# Nanobody edits at the surface of a DUF4242 protein

The nanobody covered a mostly helical surface and an adjoining proline-rich loop on its target, a DUF4242 domain-containing protein from Alphaproteobacteria. Aromatic and aliphatic side chains shared this surface with several acidic ones. All structures, and every gain, loss or lack of change described here, were computed rather than measured.

Target sequence: MAIKNWMAIHTFVSDEARREYCTPPKEVATEKEWAAYGDSLPRAKCRQEWLGTDEFFFCHWQAESEEDIHAELADIGLDKLINTVCYEMHRFTSFYRNSDDKRVYPPLDVDDNAELAERVHQG

Starting nanobody: QVQLVETGGGLVQPGGSLKLSCAASGSISSIFEMGWYRQAPGKQRELVATMKVGGTTNSEDSVKGRFTISRDNAKNTVYLQMNSLKPEDTAVYYCNAWPSIWTDYDYWGQGTQVTVSS

Co-folded model of the target and the binder:
């Protein structure tokens, strides 16, 4: 099975869950320690986290399937704090990656007949 | 729902060696940080050594050079090699695990007695 890239939207199940997740532990991990942990996960790898101050945040996961991401979240117990919806991503363009790869244009889910109404994608 | 089981404690003469082992079991993924604390009679529990999954260690100054922490991440098992043991190392040694960097829960083992005596 091929590894895919996923954007996960993590929504806190409550304000209490958000406060728990956002409370610094006594010893705060470095970015290297976070990255080593994310890479160590057996079912799905967490590569980036984008945390703001709202009731949701975003993570980039690498996994063969969305089910692997949900299983990983359950194994680490994070599913008690967050609900997760995953969207497969086909283009990963990054200043830090900075490769010579051509930009990928993902497949479109449109009818062969152009006069049919364009379907609104769920966001 | 992580369980920690320590082994390897016992009675040893000063200058001797012991190797402690702690295996984590239950419904778990990779464990972010594992390590050892100790509590001597009448004293507060104190850090001995910890190791993060990426290899970063932290240890108490009094055991540096004598104790070595290591991990087998595939087995979720942490080890403490204790050399040049002294009577003041006598304590109950507890395994501790912080399983996920995204949560603040940790778990403790039941402890294993280490006694350094002539």
């Amino acid at each position: 099975m091929a590894i895919k890239n996923w954007m996960a939207i993590h929504t806190f199940v409550s304000d209490e869950a958000r406060r728990e997740y956002c409370t610094p532990p006594k010893e705060v991990a470095t970015e290297k320690e976070w990255a080593a942990y994310g890479d160590s996960l057996p079912r799905a790898k967490c590569r980036q986290e984008w945390l703001g101050t709202d009731e949701f945040f975003f993570c980039h996961w690498q996994a063969e399937s969305e089910e692997d991401i949900h299983a990983e979240l359950a194994d680490i117990g994070l599913d008690k704090l967050i609900n997760t919806v995953c969207y497969e991503m086909h283009r990963f363009t990054s200043f830090y990656r900075n490769s010579d790869d051509k930009r990928v244009y993902p497949p479109l889910d449109v009818d062969d007949n152009a006069e049919l109404a364009e379907r609104v994608h769920q966001g | 729902q992580v369980q920690l089981v320590e082994t390897g404690g016992g009675l040893v003469q000063p200058g001797g060696s012991l190797k402690l082992s702690c295996a984590a079991s239950g419904s778990i993924s990779s464990i972010f940080e594992m390590g050892w604390y100790r509590q001597a009679p009448g004293k507060q529990r104190e850090l001995v050594a910890t190791m993060k999954v990426g290899g970063t260690t932290n240890s108490e100054d009094s055991v540096k050079g004598r104790f070595t922490i290591s991990r087998d991440n595939a087995k979720n098992t942490v080890y403490l090699q204790m050399n040049s043991l002294k009577p003041e190392d006598t304590a109950v040694y507890y395994c501790n695990a912080w399983p996920s960097i995204w949560t603040d829960y940790d778990y403790w083992g039941q402890g294993t007695q280490v006694t350094v005596s002539s």

Residues are numbered sequentially along each chain, not by an antibody scheme. In the starting model, all three binding loops (CDR1, CDR2 and CDR3) met target Tyr37, and binder Lys52 formed salt bridges with target Glu27 and Glu33.

## CDR3 and CDR1 across the site

D104R, in CDR3, was predicted to bind better than the starting design. Binder Asp104 had made no steady contact, whereas arginine formed a salt bridge with target Glu20 and lay against Thr23 and Pro25. Replacing a negative charge near an acidic residue probably helped, even though binder Trp102 lost its hydrogen bond to target Tyr21. This variant became the running best.

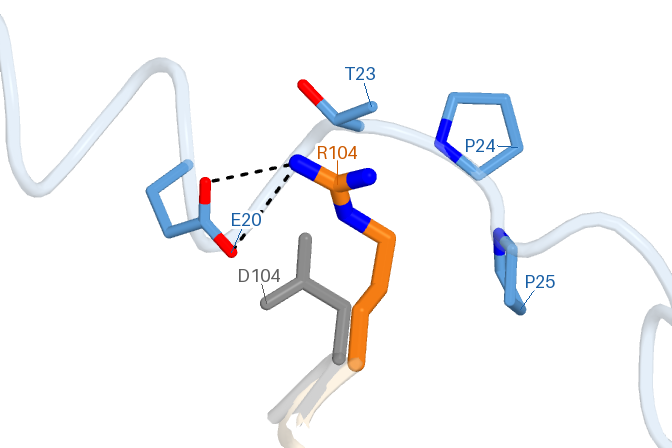
D104R is shown with the old side chain in gray, the new one in orange, and target Glu20, Thr23, Pro24 and Pro25 in blue. In every panel, a dashed line is a polar contact in that particular model; a bond that most other predictions lack is treated as absent in the text.

W102F, also in CDR3, was expected to reduce affinity. The tryptophan had nestled among target Tyr21, Trp34, Tyr37, Leu41, Cys46, Ile76 and Leu78. Phenylalanine no longer reached Trp34, Leu41 or Cys46, and the backbone hydrogen bond from binder Ser30 to target Tyr37 disappeared. The smaller ring apparently underfilled this hydrophobic pocket, and tryptophan stayed.

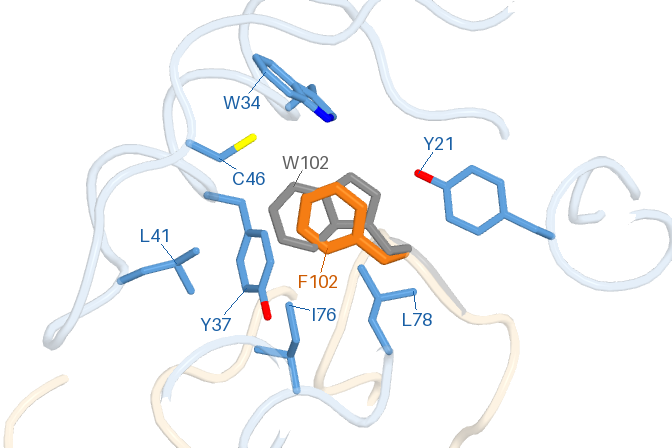
W102F is shown among target Tyr21, Trp34, Tyr37, Leu41, Cys46, Ile76 and Leu78.

The CDR1 variant I31Y was predicted to bind worse and was dropped. Either side chain only grazed target Tyr37, but neighboring hydrogen bonds were lost: binder Ser29 to target Glu72, and binder Ser30 to target Tyr37 and Ser40. The bulky ring may have displaced the loop. New contacts from binder Val53 to target Ala36 and binder Ser100 to target Tyr37 did not compensate.

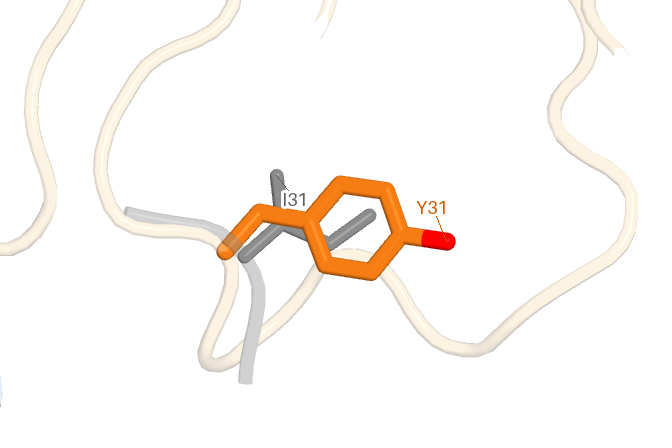
I31Y is shown with no target residue near enough to be drawn.

With F32I, one position along, the nanobody was predicted to bind far worse. Binder Phe32 had rested against target Glu33 and Tyr37, and the variant could not be placed reliably on the target. A branched aliphatic side chain was presumably a poor substitute for a flat ring against this helix. Phenylalanine was retained.

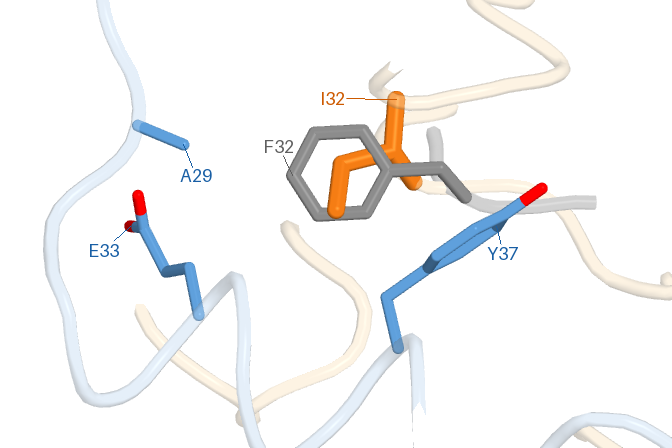
F32I is shown beside target Ala29, Glu33 and Tyr37.

## The target's proline-rich loop

R104N left predicted affinity about the same, and the running best kept arginine. Asparagine still touched target Pro25 but gave up the Glu20 salt bridge and the Thr23 contact. This suggested that the earlier gain owed more to removing the binder's aspartate than to forming the salt bridge.

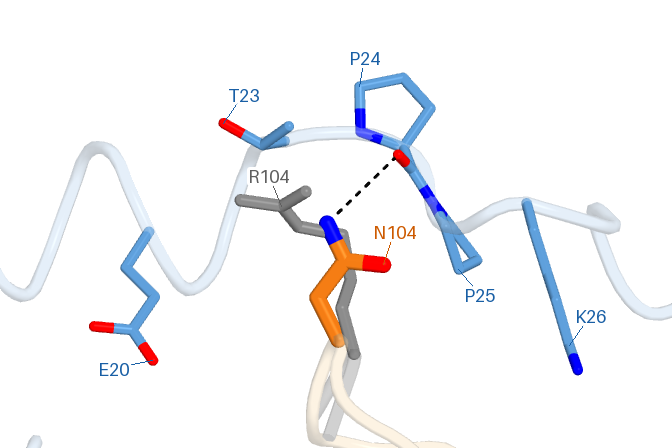
R104N is shown with target Glu20 and the stretch from Thr23 to Lys26.

E33N, in CDR1, was expected to enhance affinity and was carried forward. The binder's Glu33 had sat close to target Glu27, placing two negative charges together. Neutral asparagine made only marginal contact with Glu27, so relief of repulsion was the likely benefit.

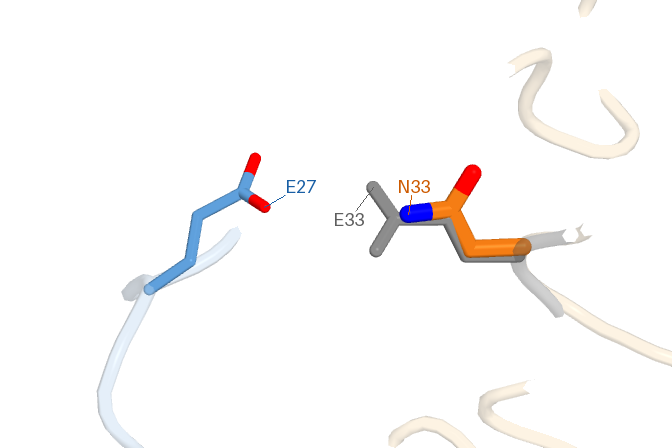
E33N is shown next to target Glu27.

The CDR3 variant W98R was predicted to bind about as well as the running best and was not adopted. Arginine preserved the packing against target Pro25 and added a hydrogen bond to the backbone of Glu27, while binder Trp102 regained its bond to target Tyr21. However, binder Ser30 lost contacts with target Tyr37 and Leu41, and binder Phe32 parted from target Ala29. Gains and losses may have cancelled.

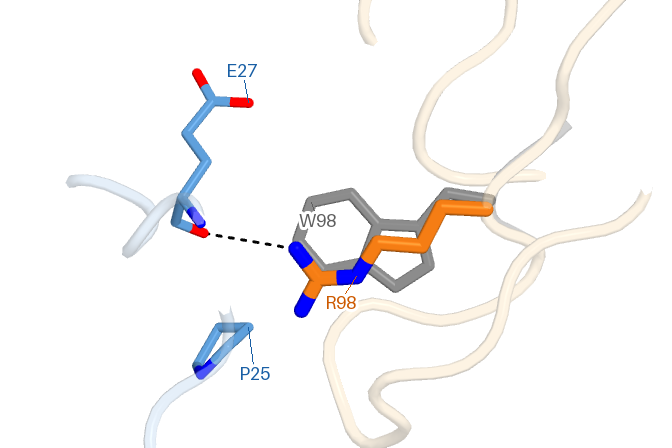
W98R is shown with target Pro25 and Glu27.

## The helical face and its pocket

For I28V, in CDR1, little change in affinity was expected. Isoleucine had skimmed target Asp75, and valine packed against it, but a small hydrocarbon group probably gained little from an acidic neighbor. Isoleucine remained.

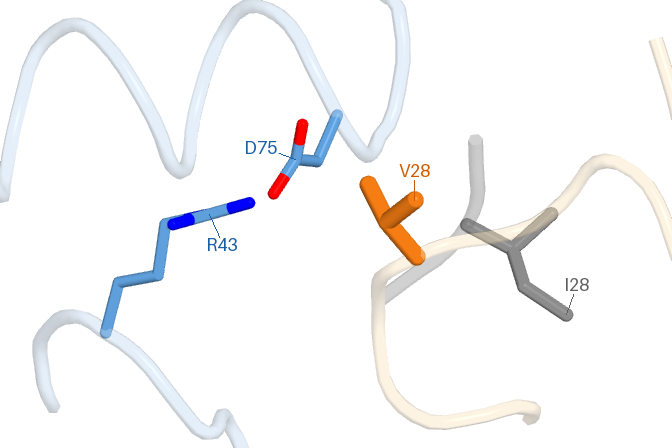
I28V is shown near target Arg43 and Asp75.

S29N+F32Y was predicted to bind worse and was set aside. Binder Ser29 had hydrogen-bonded to target Glu72 and touched Asp75, whereas asparagine bonded to Asp75 and touched Pro42. Tyrosine at binder position 32 kept target Glu33 and Tyr37 but lost Ala29. Binder Ser30 also lost its backbone bond to target Tyr37 and its packing against Ser40 and Leu41. CDR1 seemed less well seated, though neither edit could be blamed alone.

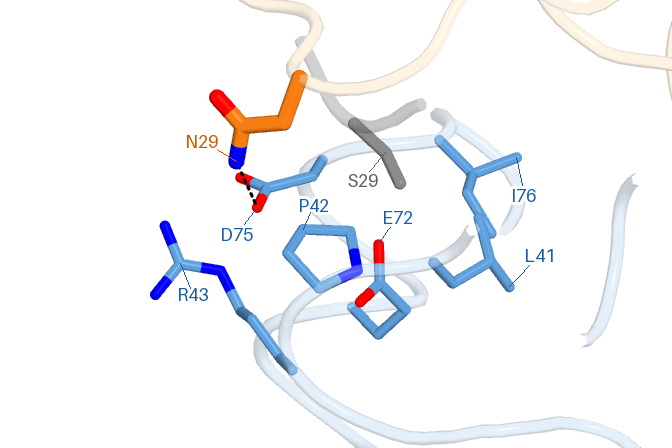
S29N is shown with target Leu41, Pro42, Arg43, Glu72, Asp75 and Ile76.

W102L was expected to reduce affinity sharply and was discarded. Of the target pocket that had surrounded the tryptophan, leucine reached only Tyr37 and Leu78. Binder Ser30 and Pro99 lost their backbone bonds to target Tyr37, although Ser100 gained a hydrogen bond to it, and binder Phe32 left target Ala29. The decline from tryptophan through phenylalanine to leucine suggested that the pocket favored a large aromatic group.

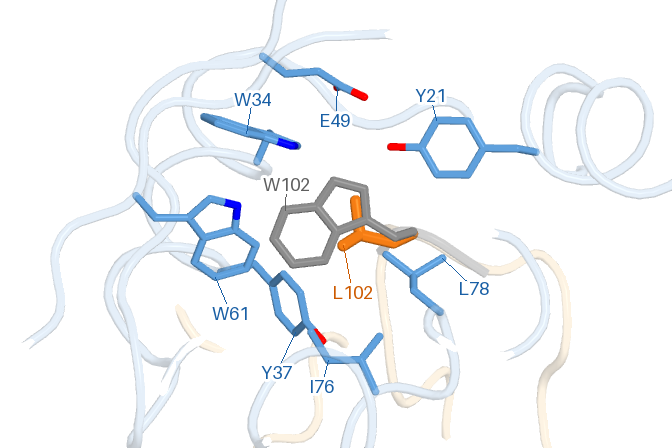
W102L is shown among target Tyr21, Trp34, Tyr37, Glu49, Trp61, Ile76 and Leu78.

I101V+Y105K, in CDR3, was predicted to bind better and became the running best. Valine held on to target Trp34 and Tyr37 but not Ala29. Binder Tyr105 had brushed target Glu20, and lysine made no steady contact. Nearby, binder Ser100 now packed against and hydrogen-bonded to target Tyr37, and binder Trp102 reached target Trp61, while binder Ser30 lost its backbone bond to Tyr37. CDR3 may have settled more closely, or the positive charge may have suited the acidic surface, but the two edits were not tested separately.

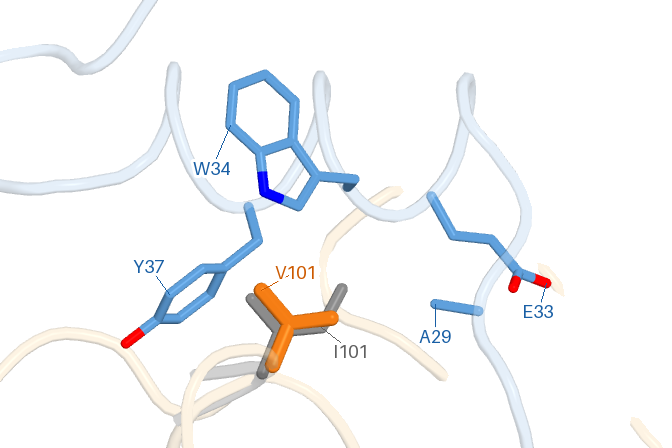
I101V is shown with target Ala29, Glu33, Trp34 and Tyr37.

## CDR1 and the CDR3 flank

The S29L+R104V variant was predicted to bind far worse, and neither edit was kept. It removed the side chains behind both the hydrogen bond to target Glu72 and the salt bridge to target Glu20, along with the arginine's packing from Thr23 to Pro25. No dependable binding arrangement emerged. Hydrophobic groups may have been ill suited to these acidic edges, but each edit's share remained unknown.

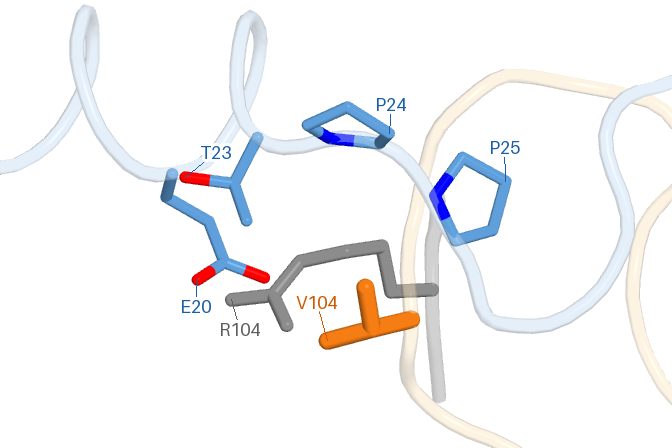
R104V is shown with target Glu20, Thr23, Pro24 and Pro25, with the variant laid onto the earlier design's pose.

S27F, in CDR1, was expected to reduce affinity greatly and was not retained. Binder Ser27 had scarcely reached target Asp75, yet the variant's position on the target became uncertain. That faint contact did not explain so large an effect.

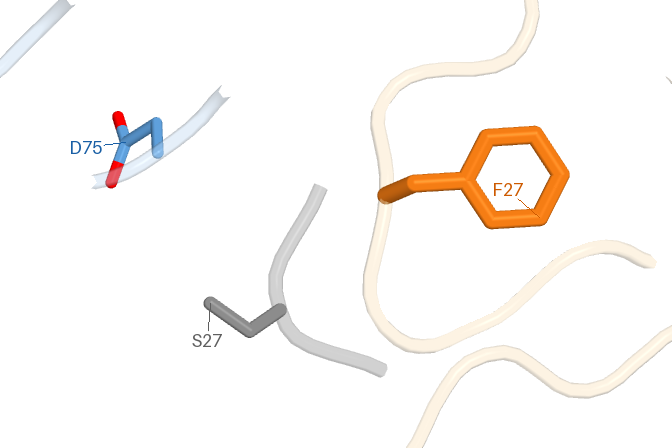
S27F is shown near target Asp75, superimposed on the earlier design's pose.

With R104Y, the nanobody was predicted to bind worse, so arginine stayed. Tyrosine touched target Pro25 but not Glu20, Thr23 or Pro24. Binder Ser100 lost its contacts with target Tyr37, and binder Trp102 no longer met target Trp61, although binder Ser30 recovered its backbone bond. Because asparagine had shed the salt bridge without penalty in an earlier background, disturbance of CDR3 by the ring was a plausible cause.

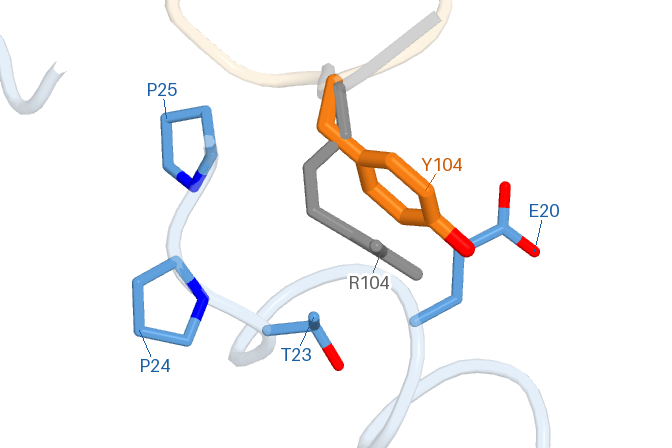
R104Y is shown beside target Glu20, Thr23, Pro24 and Pro25.

S30D+I31V was predicted to bind far worse and was dropped. Binder Ser30 had hydrogen-bonded to target Ser40 and fitted against Ser40 and Leu41, while binder Ile31 lay at the fringe of target Tyr37. The variant gave no trustworthy complex. A negative charge in that close-fitting spot may have been costly, but a contribution from the valine could not be excluded.

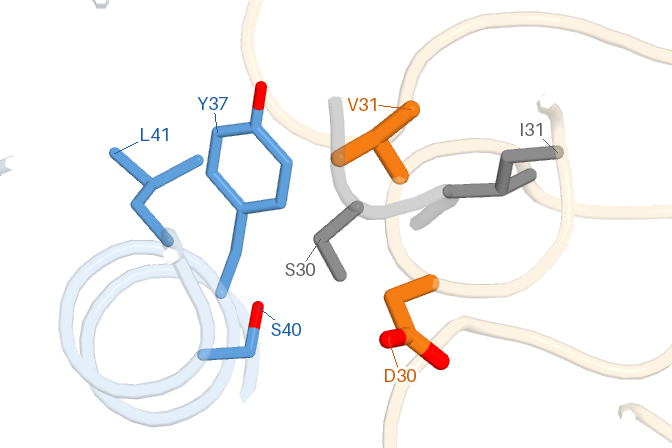
S30D+I31V is shown with target Tyr37, Ser40 and Leu41.

F32T was expected to reduce affinity steeply, leaving the running best unchanged. The phenyl ring had covered target Ala29, Glu33 and Tyr37, and with threonine no reliable placement was found. Since hydrophobic isoleucine had fared similarly, ring size and shape probably mattered beyond hydrophobicity alone.

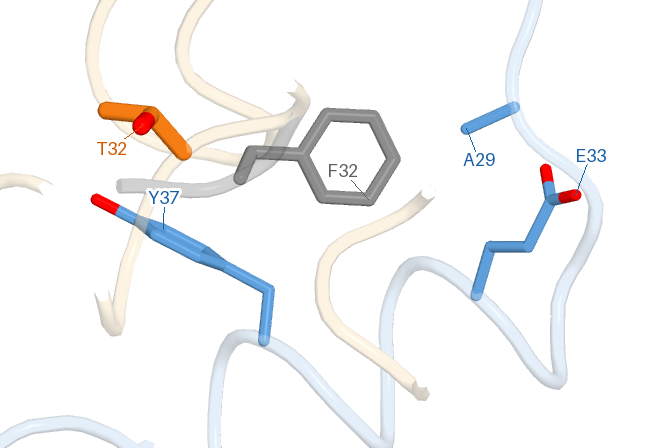
F32T is shown with target Ala29, Glu33 and Tyr37, overlaid on the earlier design's pose.

## The interface as a whole

The best design overall carried E33N+I101V+D104R+Y105K. It was predicted to bind far better than the starting nanobody, and its interface was modelled with confidence.

Final nanobody: QVQLVETGGGLVQPGGSLKLSCAASGSISSIFNMGWYRQAPGKQRELVATMKVGGTTNSEDSVKGRFTISRDNAKNTVYLQMNSLKPEDTAVYYCNAWPSVWTRKDYWGQGTQVTVSS

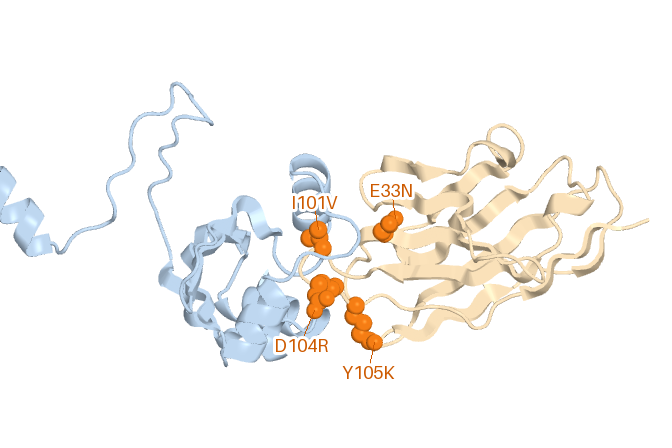
The whole final complex is shown with the target in pale blue, the binder in pale orange, and side chains that differ from the start as orange spheres.

The predictions favored two aromatic anchors on the binder: tryptophan at position 102 to fill the hydrophobic pocket, and phenylalanine at 32 against the helix bearing target Tyr37. Binder Pro99, Ser100 and Val101 gathered around that same tyrosine. Small polar serines at 29 and 30 supplied hydrogen bonds to target Glu72 and Ser40, though they were edited only in pairs with other positions. Binder Lys52 and Val53 contributed salt bridges and packing, respectively, but were never varied.

Near target Glu20 and Glu27, the predictions favored removing the binder's negative charges, with asparagine at 33 and arginine or asparagine at 104. They disfavored acidic side chains facing those glutamates, smaller replacements for either anchor, and the aromatic rings tried at binder positions 27, 31 and 104.